# Reading a minibinder's interface with a DUF3224 protein

The starting design is a 69-residue minibinder that lays a four-stranded sheet against strands and loops of its target, a DUF3224 family protein from Nitrososphaerota.

Target sequence: MLGEQIEDLKGKIIGQRVVDIEPPTIETSVSSKGSIRGIEVTEMLTFVGTPTTSEGVLHGKGGGIIMAGGSEVATFTGEGIGRFGSAGSSSWRGSVFFNTSSKGKLSFLNNLIGSFEGEFDSEGNFTHRSWEWK

Starting design: DDEESVDVFYKKKKKEGHKKAILAYIYKENGKWYLYMIIVEKRNGDHSLSKQLKEVKSIEEALEVIKSS

On one side, binder V40, K42, H47 and L49 cover a hydrophobic patch formed by target V18, I21, P24 and I26. On the other, binder L23, Y25, Y27, Y36, I38 and L53 meet the target stretch from F84 to G88. The binder's first strand reaches target E55 and G56 through D7.

Every structure and effect on binding here is a computed prediction, not a measurement. Each variant is compared with the parent sequence, meaning the best design so far, and its swaps carry forward only if it improves on that parent.

## Across the binder's sheet

Problem: The D7T, Y25K, E29K, L49I variant and the parent sequence bind about equally. True or false?

Solution: False; predicted binding is far worse. In the parent, D7 and Y25 hydrogen-bond to the backbone of target G56 and F84 respectively, L49 rests on target V18 and I26, and E29 grazes target S86. The variant cannot be placed reliably, so no single swap can be blamed.

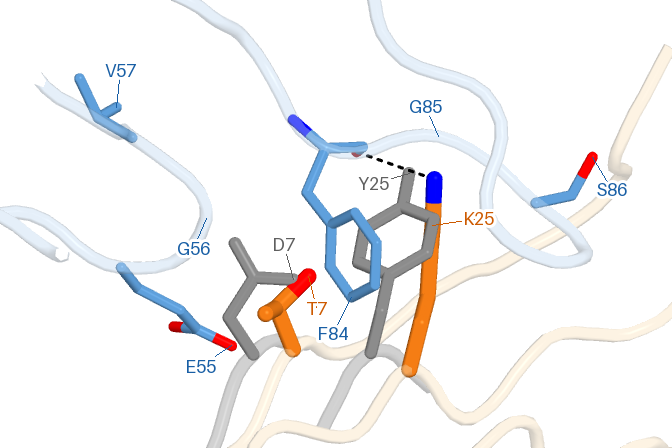
Y25K and D7T near target E55, G56, F84 and G85, with old side chains gray, new ones orange and target residues blue. Here and below, any dashes link polar atoms that lie close in one sampled model; only those that persist from model to model count as bonds in the text.

Problem: Is F9H a help, a hindrance or neither?

Solution: Neither, by prediction. Neither ring makes lasting contact with the target from this first-strand position, which probably explains the indifference.

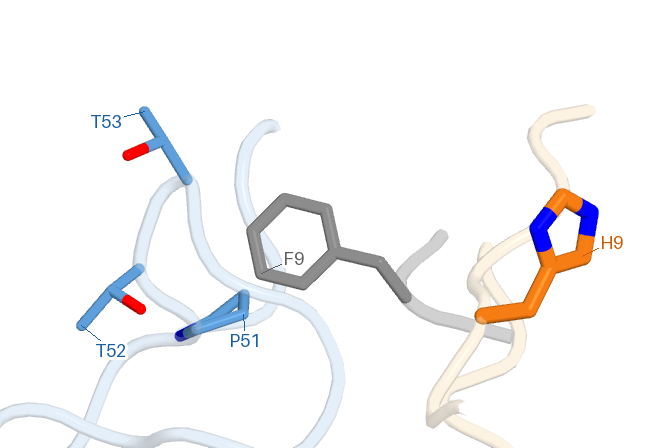
F9H beside target P51, T52 and T53.

Problem: What do F9L, K20Y, A21L and E41Y do to target engagement?

Solution: Much weaker engagement is expected, with no dependable docking arrangement. Of the original residues, only A21 sits firmly against the target, at P24. Leucine may crowd that spot, though the other swaps could contribute.

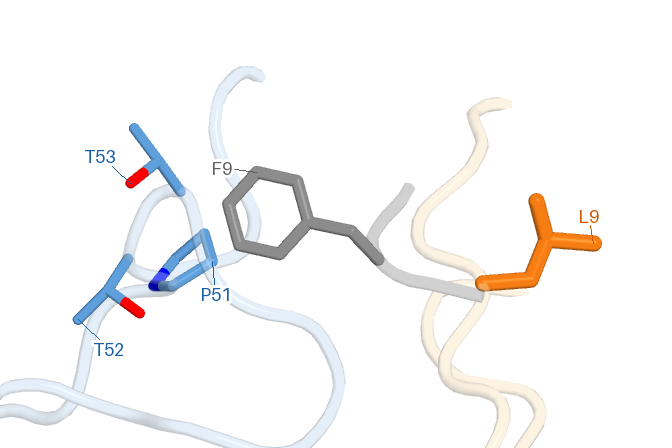
F9L beside target P51, T52 and T53.

## Around target F84 to G88

Problem: Following Y27N, how does the binder compare with the parent sequence?

Solution: It is predicted to bind far worse. Y27, on the second strand, lies against target S86 and hydrogen-bonds to the backbone of target A87. The variant's placement is uncertain, but asparagine is probably too short to do both jobs.

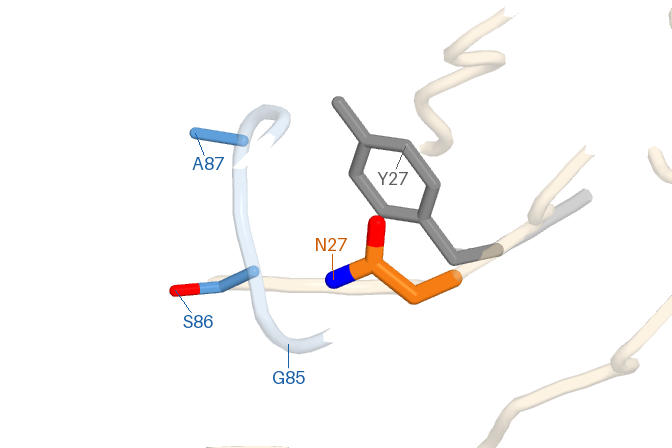
Y27N near target G85, S86 and A87.

Problem: Where does L53D land relative to the parent sequence?

Solution: Far below it in predicted binding, with no clear bound position. L53, on the fourth strand, touches target A87. Aspartate likely pays a penalty for bringing a charge up to that small nonpolar side chain.

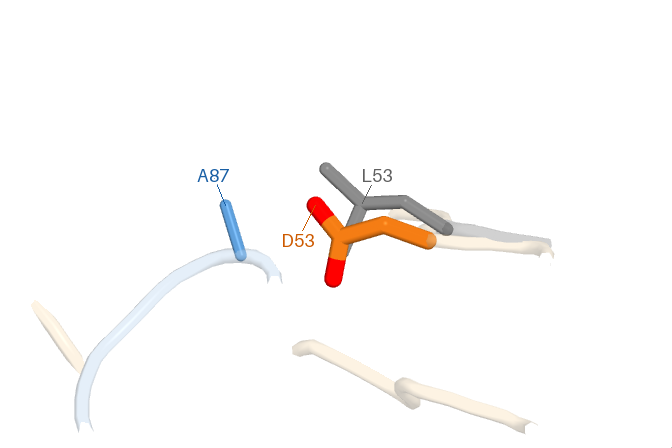
L53D beside target A87.

Problem: Y10E, Y27D, Y36H and L53F together leave binding about the same. True or false?

Solution: False; modelled binding is far worse, and no trustworthy complex emerges. In the parent, Y10 touches target P24, while the other three surround the target's S86 to G88 loop. Losing three tyrosines plausibly strips away too much contact surface.

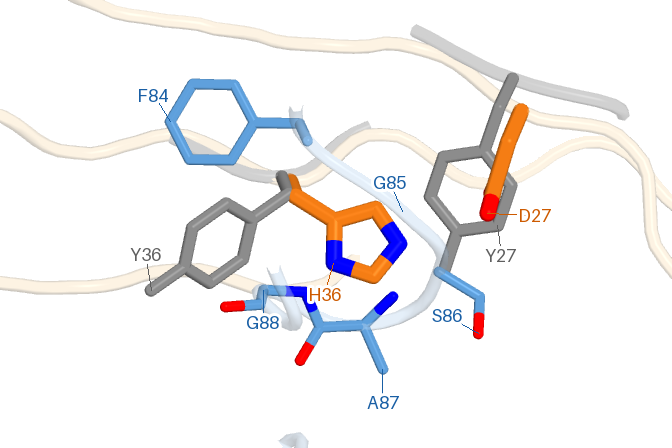
Y27D and Y36H near target F84 to G88, with the variant laid onto the earlier design's pose.

Problem: What is the verdict on D7K, F9L, L23I and Y25W: help, hindrance or neither?

Solution: Neither, really, in the prediction, so the parent stays. K7 still touches target E55 but loses the hydrogen bond to target G56, and L9 stays out of contact. I23 keeps target F84 and adds P24 and P51. W25 also keeps a ring on target F84, while its hydrogen bond moves to the backbone of target G85. Gains and losses may cancel.

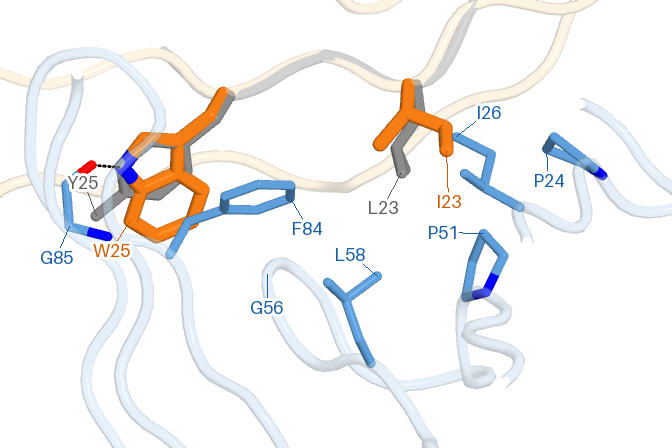
Y25W and L23I among target P24, P51, G56, F84 and G85.

Problem: What is the consequence of Y36H alone for target engagement?

Solution: Predicted engagement is much weaker. Y36, on the third strand, covers target A87 and G88, whereas the variant finds no convincing fit. Histidine's smaller, more polar ring may be a poor cover for this loop.

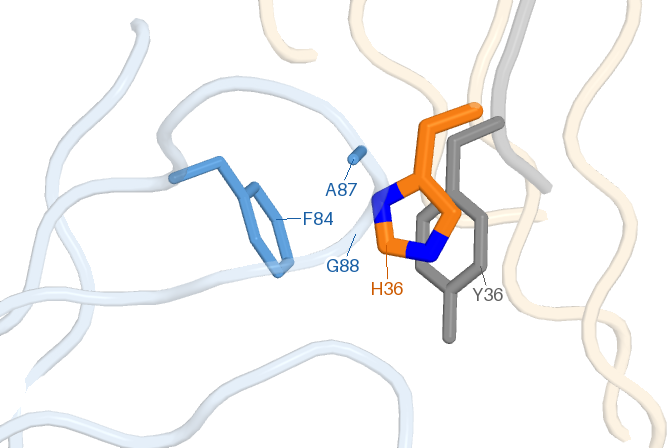
Y36H near target F84, A87 and G88.

Problem: After Y25Q, how does binding compare with the parent's?

Solution: It is computed to be far worse, and the binder's position becomes unclear. Y25 both lies against target F84 and G85 and hydrogen-bonds to the backbone there. Glutamine can also donate a hydrogen bond, which suggests that the missing ring matters.

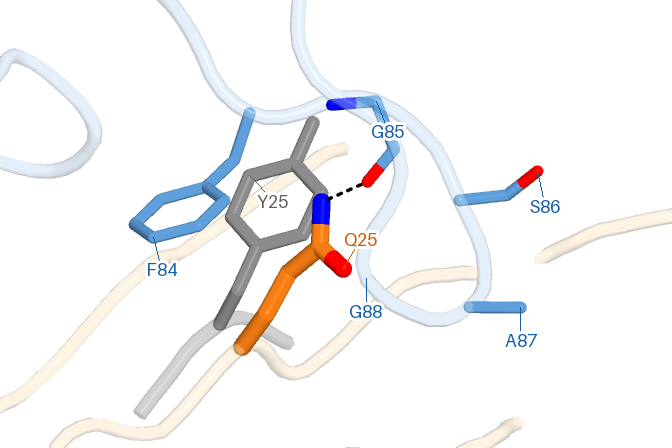
Y25Q alongside target F84 to G88.

Problem: Does L53M land above, below or on par with the parent sequence?

Solution: Below it in predicted binding. Methionine still reaches target A87, but binder Y36 loses its contact with that residue. A nonpolar chain appears to suit this site better than aspartate does, yet leucine's branched shape may fit its neighbors best.

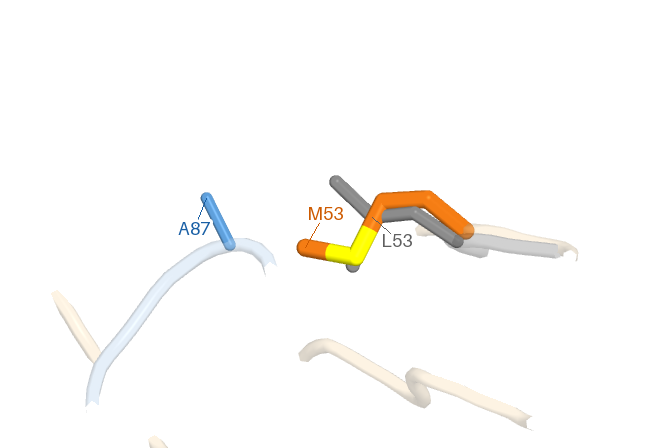
L53M beside target A87.

## Around target V18 to I26

Problem: The F9Y, A21I, E29W, V40I variant binds about as well as the parent. True or false?

Solution: False; it is predicted to bind far worse and cannot be positioned with any certainty. V40 nestles among target V18, I21, P24 and I26, and A21 also meets target P24, while F9 and E29 make little or no contact. Extra bulk at binder positions 21 and 40 may overfill the patch, though neither swap is tested alone.

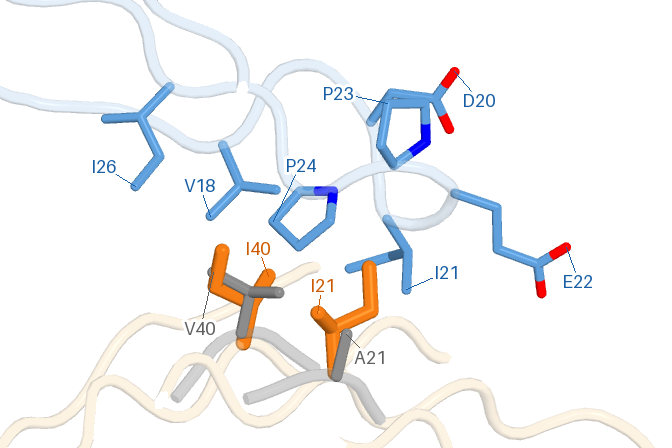
V40I and A21I near target V18, I21, P24 and I26, with the variant laid onto the earlier design's pose.

Problem: Does H47Y help binding, hinder it or do neither?

Solution: It is a predicted help, and this variant becomes the parent sequence. Histidine, on the fourth strand, touches only target V18. Tyrosine extends along target V18, V19, D20 and I21 and hydrogen-bonds to the V19 backbone. Its longer reach probably lets it cover nonpolar surface and satisfy a backbone group at once.

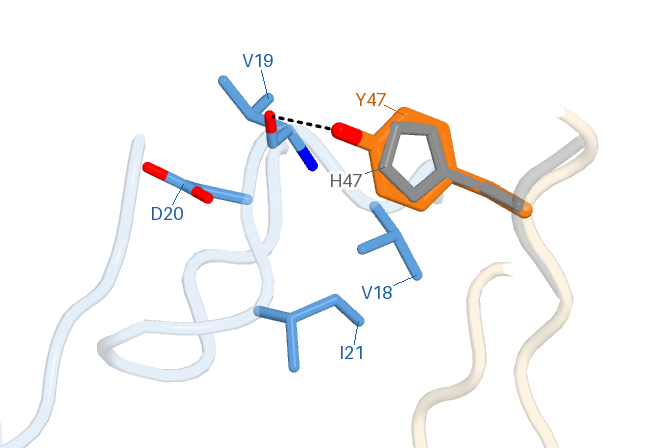
H47Y against target V18, V19, D20 and I21.

## The first two strands and their neighbors

Problem: How do K20V, A21G, Y25H and K54I affect target engagement?

Solution: Stronger engagement is predicted, and all four join Y47 in the parent sequence. H25 keeps a ring against target F84 and G85, with its backbone hydrogen bond moving from the former to the latter. G21 only brushes target I21 and P24, perhaps leaving the sheet room to settle. V20 skims target I21 as lysine did, and position 54 stays clear of the target. The contacts do not single out a cause.

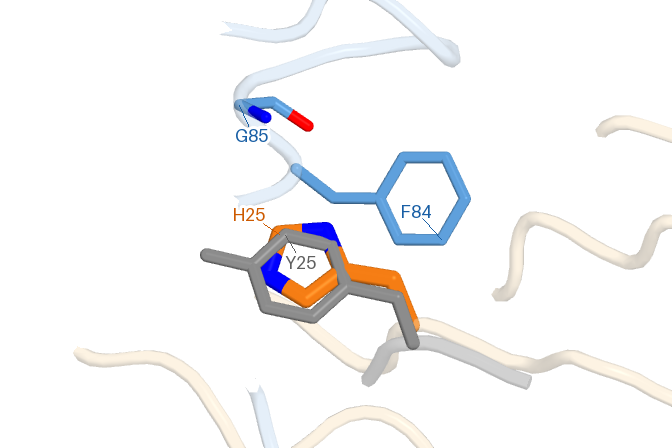
Y25H beside target F84 and G85.

Problem: Following D7R, Y10L, K12G and E29Y, how does the binder compare with this parent?

Solution: It is expected to bind worse. R7 trades contact with target G56 for a salt bridge to target E55, while Y29 loses the hydrogen bond that E29 now makes to target S86. Positions 10 and 12 have no lasting target contact in either this parent or the variant. The lost bond, or a flexible glycine within a strand, may outweigh the new charge pair.

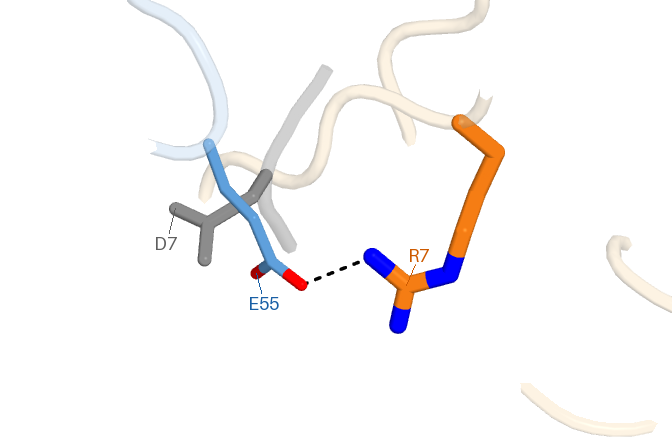
D7R near target E55, with the old binder laid onto the new pose.

Problem: Where does the Y10V, K12N, V20N, H25F variant land relative to the parent?

Solution: Below it in modelled binding, despite several new contacts. V10 reaches target P24 and P51, N12 hydrogen-bonds to the backbone of target I21, and binder L23 gains target L58 and F84. F25 keeps the ring contacts but cannot hydrogen-bond to target G85. That loss may matter, as may placing asparagine, a poor strand former, at positions 12 and 20.

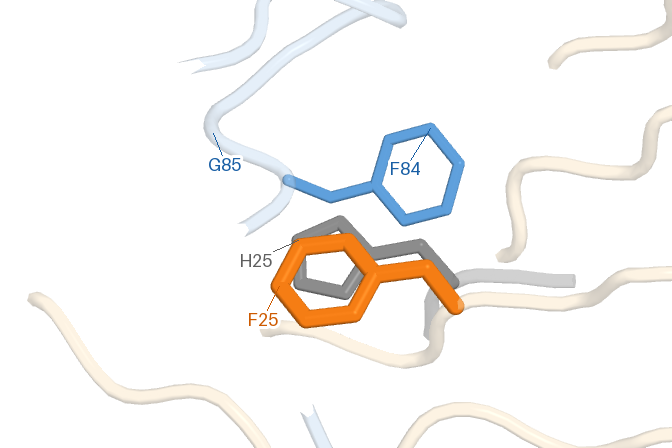
H25F beside target F84 and G85.

Problem: With F9T, K11T, Y36F and S50A, variant and parent bind about equally. True or false?

Solution: False; the variant is predicted to bind better, and its swaps are kept. Where F9 and K11 had no stable contact, T9 touches target P24 and makes a backbone hydrogen bond to target E55, and T11 meets target E22. Threonine favors strands and may help this one lie closer. F36 still covers target A87 and G88 without a hydroxyl, and position 50 remains out of contact. The credit belongs to the set.

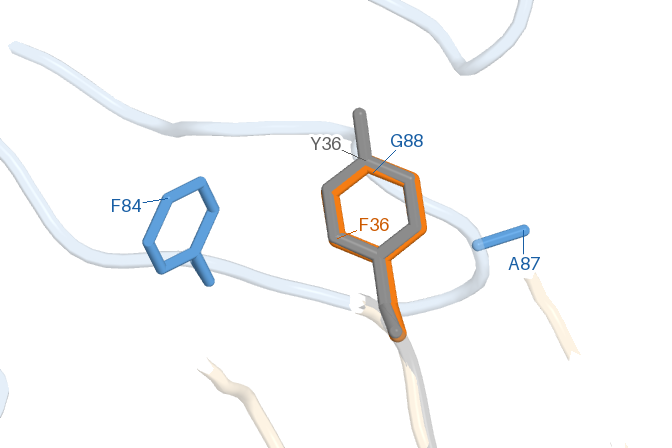
Y36F near target F84, A87 and G88.

## What this target wants

That last variant is the best overall, with a confidently modelled interface and far better predicted binding than the start. It carries F9T, K11T, K20V, A21G, Y25H, Y36F, H47Y, S50A and K54I.

Final design: DDEESVDVTYTKKKKEGHKVGILAHIYKENGKWYLFMIIVEKRNGDYSLAKQLIEVKSIEEALEVIKSS

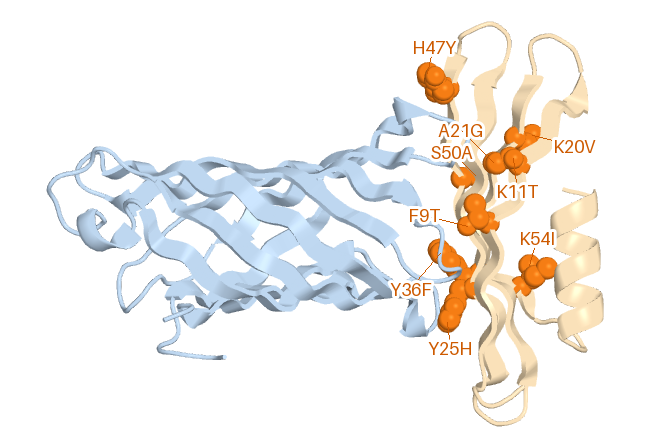
The final complex, with the target pale blue, the binder pale orange and side chains that differ from the start as orange spheres.

Along target F84 to G88, the predictions favor aromatic rings. Binder position 25 seems to want one that also donates a hydrogen bond to the target backbone, as histidine, tyrosine and tryptophan do. Position 27 favors tyrosine, position 36 phenylalanine or tyrosine, and position 53 leucine. Binder L23 and I38 add nonpolar contact with target F84, and E29 hydrogen-bonds to target S86.

At the hydrophobic patch, the predictions favor tyrosine at binder position 47, the only gain traced to a single swap. V40 and L49 cover the patch beside it. A small residue at 21 and threonines at 9 and 11 also look favorable, though that evidence comes from combined swaps.

The predictions argue against glutamine at 25, asparagine at 27, histidine at 36, and aspartate or methionine at 53, and more tentatively against bulk at 21. Added contacts alone do not ensure better predicted binding: the favored designs keep their rings and backbone hydrogen bonds along target F84 to G88 while extending the interface elsewhere.